Q: What is the most distinctive residue at this site on the phage tail protein?

A: Arguably a leucine, a greasy side chain set between a glutamate and an aspartate on one face of a helix. The binder is a nanobody, numbered sequentially along its chain. None of these designs has been made or assayed, so structures and binding outcomes alike are computed.

Q: These are the sequences I have.

Target: MSWTQDDVKRLKVAIASGQLSVRHGDRQVTYQSVEAMLTALDRMESELAAAAPARKPATRRYRFTTLRGF

Starting nanobody: EVQLQASGGGLVQAGGSLRLSCAASRSTSSFKTNGWYRQAPGKQRELVASIFRYGSKIYPDSVKGRFAISRDNAENTVYLQMNSLKPEDTAVYYCNTGDGSGESFWGQGTQVTVSS

The predicted pose of the binder on its target:
Amino acid sequence: MSWTQDDVKRLKVAIASGQLSVRHGDRQVTYQSVEAMLTALDRMESELAAAAPARKPATRRYRFTTLRGF
Amino acid sequence: EVQLQASGGGLVQAGGSLRLSCAASRSTSSFKTNGWYRQAPGKQRELVASIFRYGSKIYPDSVKGRFAISRDNAENTVYLQMNSLKPEDTAVYYCNTGDGSGESFWGQGTQVTVSS
């Protein structure tokens, strides 16, 4: 399975917007549930973390403007 | 079998805060994901927050910036900090955990009511 960072990003956006369908590359994938999407995302992130070049992880959240002054 | 107990709900004024707790009967570090969901009357259950094994977190746009999920593996507890609460956050909140096989384990819900 050769997932990309775009696949992870698209899956996160779909989960955040409540959608069950996600475009991965040139195909449309429809998940049975948000739970299935979370399972897939965990797998994708684990695989990419193990194989990816050293880049700043998205989980750092180091941009302090992401909270928009709430 | 994992048993989950959600607690910490209640009645709060708009703009207020609540912290929900979800205690698990087994270590949460062995699960792939932990999540909070909510269901308002007449609506489908929706994801509110999820935390992954390595600390990555997901929030839907409706709560992003207001809610924070965290996990304490030593206490087998997952928390949901809810700030800047709005009347539309009124729902029964459920916690769950997934083991990567497609199976989910759900606790009883806790009622959160936000008055305007």

Does F52N, in the binder's CDR2, make it stick better?

A: Yes, predicted binding improves. The starting design has no reliable placement on the target, whereas Asn52 hydrogen bonds to the target's Glu45, its amide suiting that carboxylate. This design becomes the current lead.

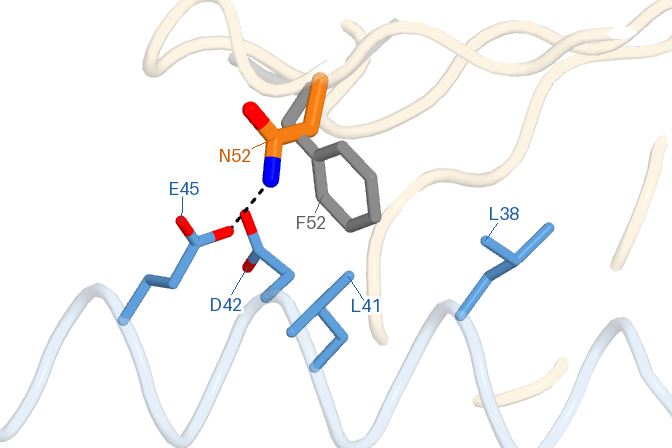
F52N near Leu38, Leu41, Asp42 and Glu45, with the old side chain gray, the new one orange and target residues blue. Only one of the repeated predictions is pictured each time, with dashes for its possible hydrogen bonds; a bond that most other predictions lack is treated as absent in the text.

Q: Does Y54L, also in CDR2, outperform the current lead?

A: No, it is predicted to underperform. Tyr54 rests against target Glu45 and Ser46 and hydrogen bonds to the latter, while leucine keeps only Glu45. The binder shifts, parting its Lys32 from target Asp42 and its Ile58 from target Ala16. Tyrosine stays.

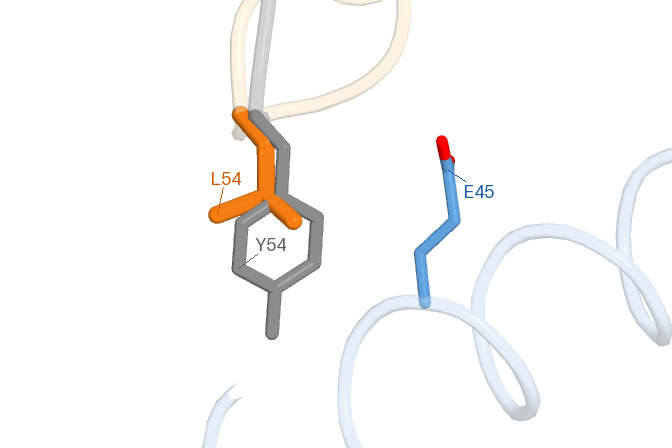
Y54L beside target Glu45, with the old binder overlaid on the new pose.

Q: Is N52M a gain, a loss or neutral?

A: A predicted gain, and it is kept. Methionine trades the Glu45 hydrogen bond for packing against target Leu38, Leu41 and Asp42, and its flexible, nonpolar chain probably suits the two leucines. The binder repositions, and its Ser56 now hydrogen bonds to Glu45.

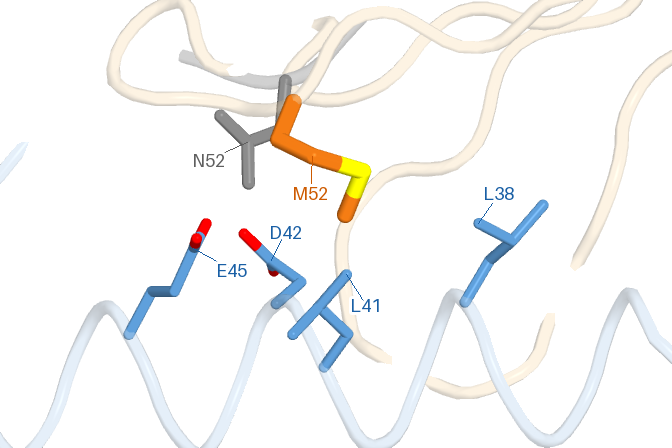
N52M with target Leu38, Leu41, Asp42 and Glu45, the old binder superimposed on the new pose.

Q: Should I worry that I58E might wreck binding?

A: Yes, binding is predicted to worsen sharply, so it is dropped. Ile58, in CDR2, lies against target Lys12 and Ile15; with glutamate, no dependable pose remains. Despite the nearby lysine, this spot seems to need a nonpolar partner.

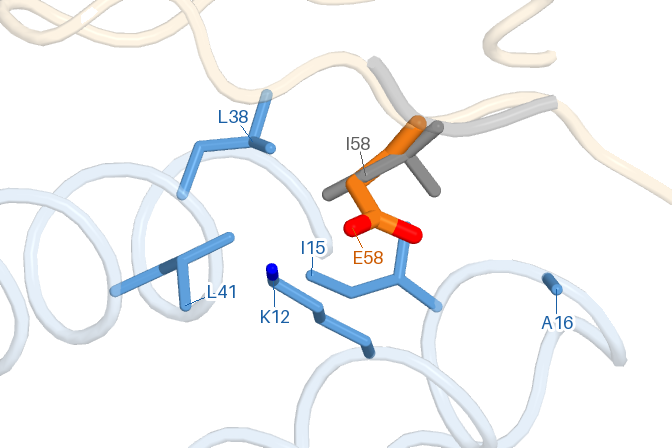
I58E near target Lys12, Ile15 and Ala16.

Q: Does N34L/M52L/G102S strengthen binding?

A: No, modelled binding weakens, and the current lead stands. In a shifted pose, Leu52 reaches only target Leu41, giving up Leu38 and Asp42. Binder position 34 makes no consistent contact either way, and 102 loses its faint touch on target Thr39. Leucine's shorter reach is a plausible cause, but the three substitutions cannot be separated.

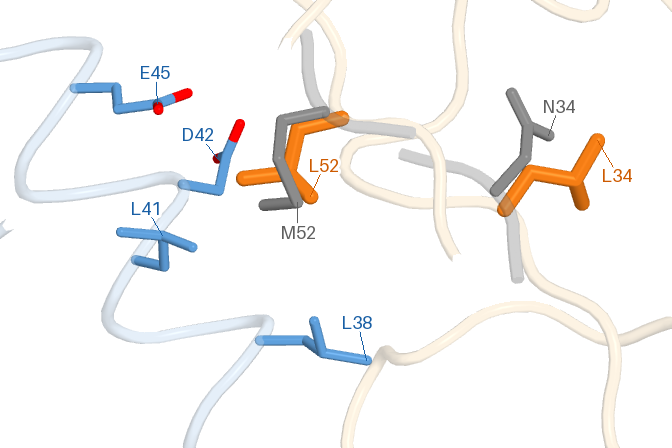
M52L and N34L, with target Leu38, Leu41, Asp42 and Glu45.

Q: With F31M, is binding increased, decreased or unchanged?

A: Essentially unchanged in the prediction. Neither side chain at this CDR1 position holds a contact with the target, although the binder's Arg53 now meets target Asp42. Phenylalanine stays.

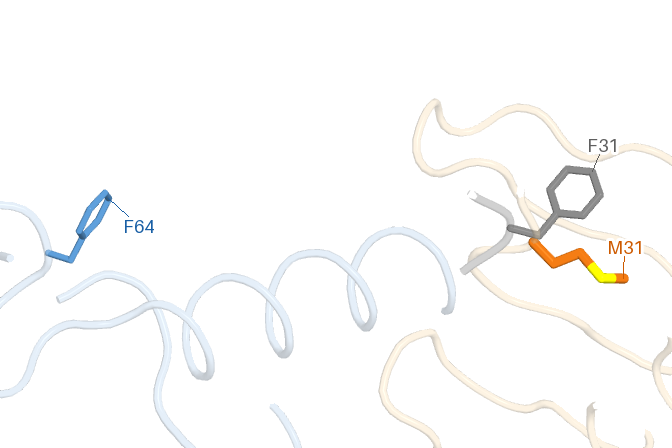
F31M with target Phe64.

Q: Would Y59W make the binder stick better?

A: No, predicted binding is worse, so it is left out. Both rings only graze target Ala16 from CDR2. The binder's Trp106 loses target Glu35, but the local contacts don't explain the decline.

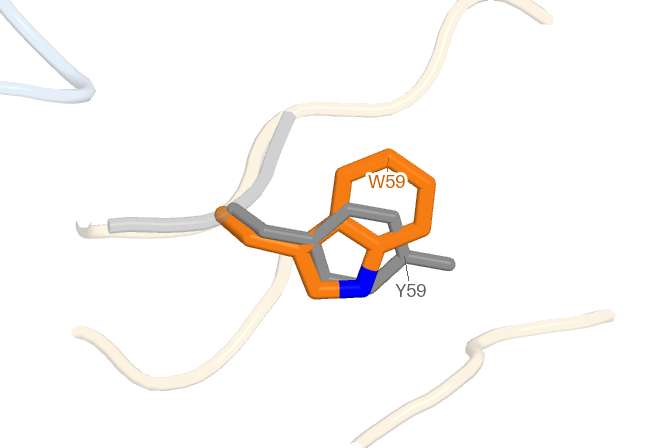
Y59W, with no target residue near enough to draw.

Q: Is it fair to say Y54S/S56F/G100N beats the current lead?

A: No, it is predicted to fall far behind and is discarded. Tyr54 covers target Glu45, Ser46 and Ala49, while serine merely brushes Glu45. Phe56 leans on target Lys12 but cannot make Ser56's hydrogen bond to Glu45, and Asn100 loses the backbone hydrogen bond from Gly100 to target Arg43. The pose moves too, pulling Met52 off target Leu38. No single substitution can be blamed.

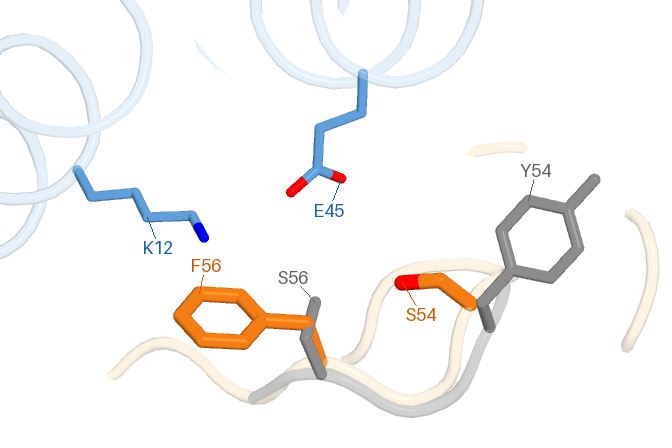
Y54S and S56F near target Lys12 and Glu45, with the old binder overlaid on the new pose.

Q: How would you label T33S/Y54L?

A: As a predicted gain, and both are carried forward. Thr33, in CDR1, sits against target Asp42, whereas Ser33 lightly touches Leu38; Leu54 again keeps only Glu45. The binder shifts, and its Lys32 reaches target Asp42 and hydrogen bonds to Thr39. Y54L alone was unfavorable before Met52 arrived, so either its effect depends on its neighbors or T33S outweighs it.

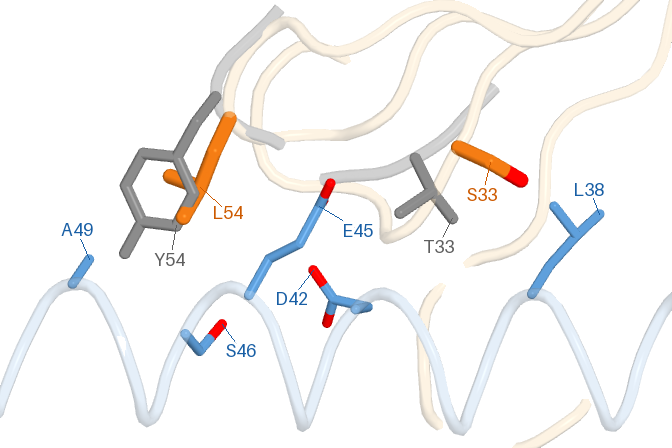
T33S and Y54L with target Leu38, Asp42, Glu45, Ser46 and Ala49.

Q: Is G98I, in CDR3, likely to hurt?

A: No, it is expected to enhance binding, and it joins the current lead. Glycine makes no lasting contact, while isoleucine packs against target Glu35 and Leu38, probably filling empty space. The binder's Lys32 also swaps its Thr39 hydrogen bond for a salt bridge to Asp42, and framework Leu47 meets target Ile15.

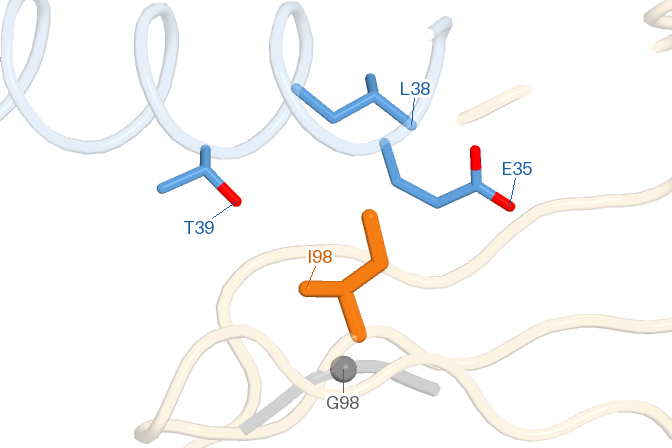
G98I beside target Glu35, Leu38 and Thr39.

Q: Is binding any stronger with F31M/S50I/G102S?

A: Yes, computed binding strengthens, and all three are kept. Ser50, in CDR2, hardly reaches target Leu38, but Ile50 settles against it, as Ser33 now does. Met31 remains off the interface, and position 102 still just skims target Thr39. The extra nonpolar cover is the likeliest reason, though S50I is not isolated. The gain comes despite Lys32 losing its salt bridge.

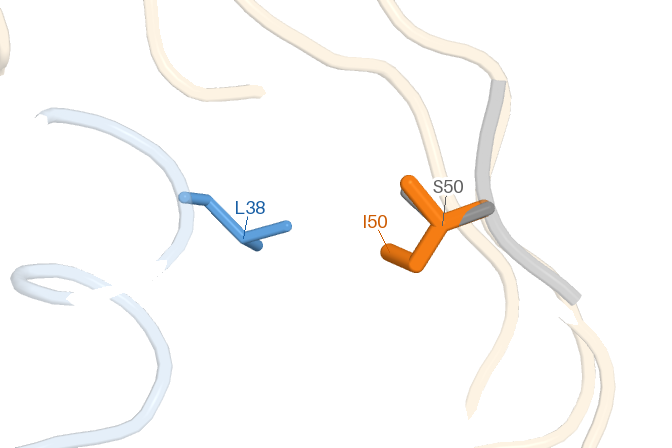
S50I next to target Leu38.

Q: How would you classify the effect of S33Y?

A: Predicted binding decreases, so serine stays. Both residues contact target Leu38, but with tyrosine the binder's Ile98 no longer does. The large ring probably crowds out a useful neighbor.

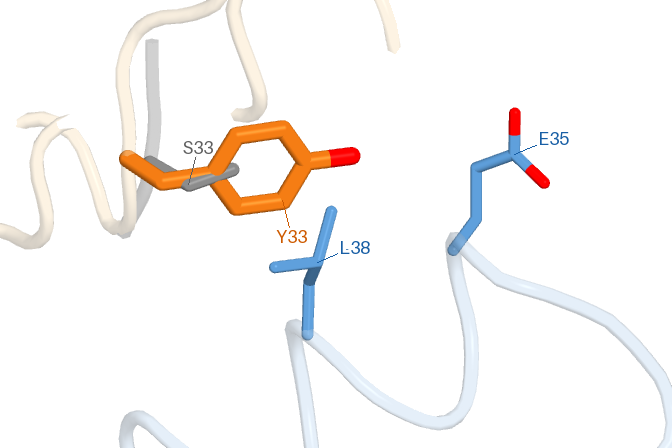
S33Y with target Glu35 and Leu38.

Q: Does I98L help the binder stick?

A: No, modelled binding stays roughly where it is. Leucine covers target Glu35 and Leu38 just as isoleucine does, and a new hydrogen bond from binder Ser102 to target Thr39 brings no clear benefit. Ile98 remains.

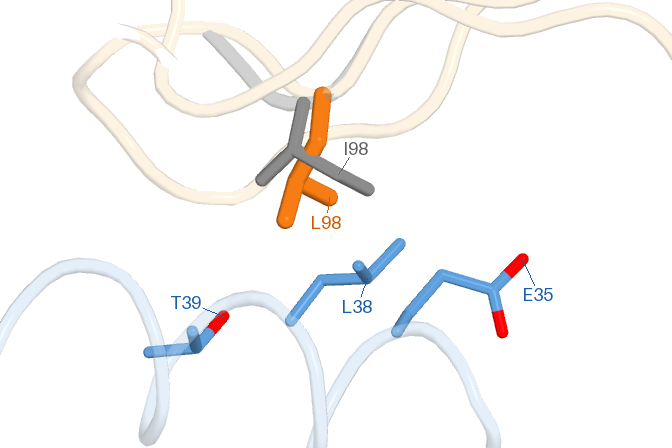
I98L beside target Glu35, Leu38 and Thr39.

Q: Does M52I/I98V outperform the current lead?

A: No, it is predicted to do much worse and is dropped. Met52 now spans target Leu38, Leu41, Asp42 and Glu45, while isoleucine keeps only Leu41. Val98 holds target Glu35 but misses Leu38. Both shorter side chains thus withdraw from the same leucine, which may explain the drop, though their shares are unknown. New hydrogen bonds from binder Ser102 and Ser104 do not compensate.

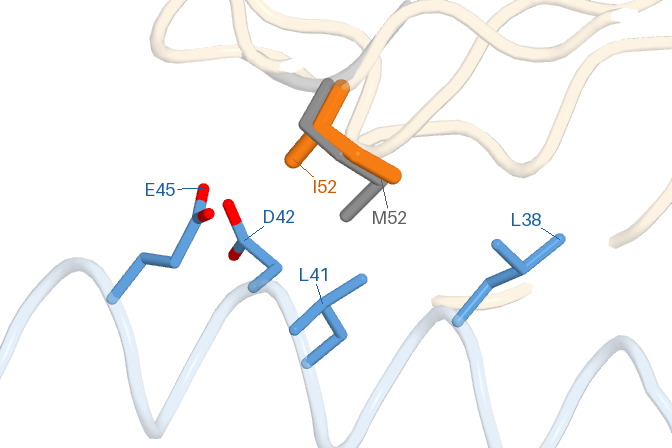
M52I with target Leu38, Leu41, Asp42 and Glu45.

Q: Gain, loss or neutral for K32G?

A: A predicted loss, so lysine stays. Lys32 lies against target Asp42, which glycine scarcely reaches, and the binder's Ser33 comes away from target Leu38. Removing a long, positive side chain from beside an acid is plausibly costly, and glycine may also loosen CDR1.

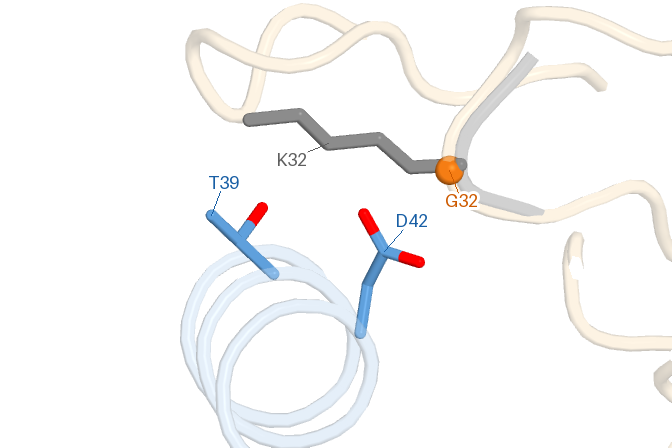
K32G near target Thr39 and Asp42.

Q: Should I be worried about M52N?

A: Yes, binding is expected to worsen, and methionine is retained. Asparagine replaces the broad packing on target Leu38, Leu41, Asp42 and Glu45 with a hydrogen bond to Glu45, and binder Ser56 loses its bond to target Lys12. As before, nonpolar cover appears to be worth more here.

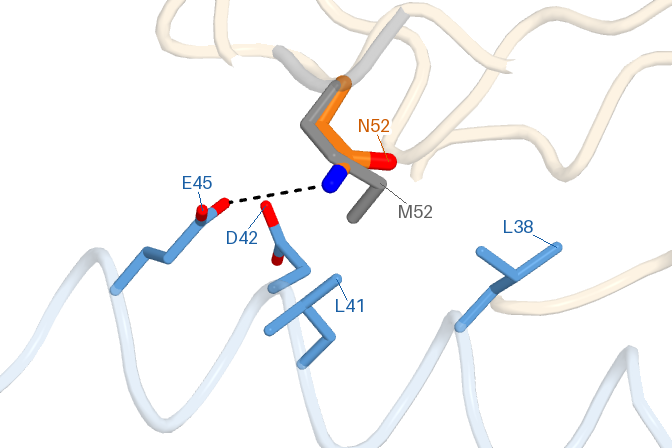
M52N with target Leu38, Leu41, Asp42 and Glu45.

Q: Does T28I strengthen binding?

A: No, predicted binding stays about the same. Neither residue at this CDR1 position engages the target consistently, and threonine stays.

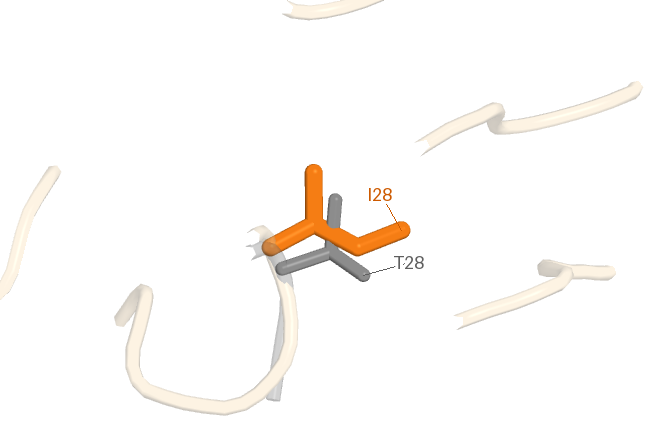
T28I, with no target residue within drawing range.

Q: Which design comes out best?

A: The one carrying F31M/T33S/S50I/F52M/Y54L/G98I/G102S. It is predicted to bind far better than the start, with a confidently modelled interface.

Final nanobody: EVQLQASGGGLVQAGGSLRLSCAASRSTSSMKSNGWYRQAPGKQRELVAIIMRLGSKIYPDSVKGRFAISRDNAENTVYLQMNSLKPEDTAVYYCNTIDGSSESFWGQGTQVTVSS

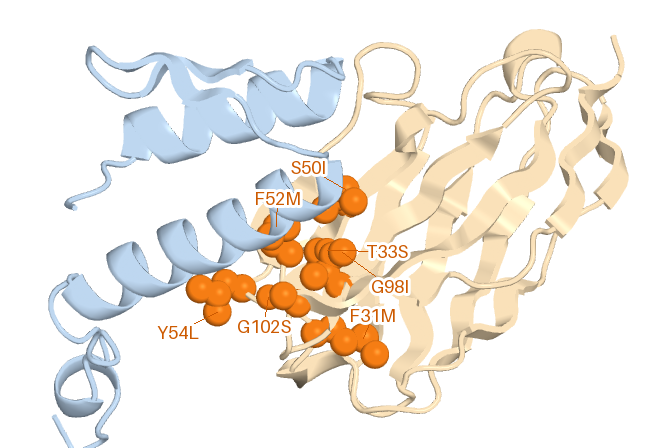
The whole final complex, with the target pale blue, the binder pale orange and side chains that differ from the start as orange spheres.

Q: What does this target want from a binder?

A: The predictions favor nonpolar cover around target Leu38 and Leu41: a long, flexible methionine at binder position 52, isoleucine at 50, and isoleucine or leucine at 98, with a small serine at 33 leaving them room. Binder Ile58 and Leu47 extend that cover to target Ile15.

At the polar rim, they favor the binder's Lys32 and Arg53 beside target Asp42, with Arg53 forming a salt bridge there and a hydrogen bond to Ser46. Binder Ser56 hydrogen bonds to target Lys12 and Glu45, and Leu54 rests on Glu45.

They disfavor glutamate at binder position 58, tyrosine at 33, glycine at 32 and tryptophan at 59. Every design with something other than methionine at 52 fares worse than its methionine-bearing comparison, though leucine and isoleucine appear there only alongside other substitutions. Positions 28 and 31 seem to matter little.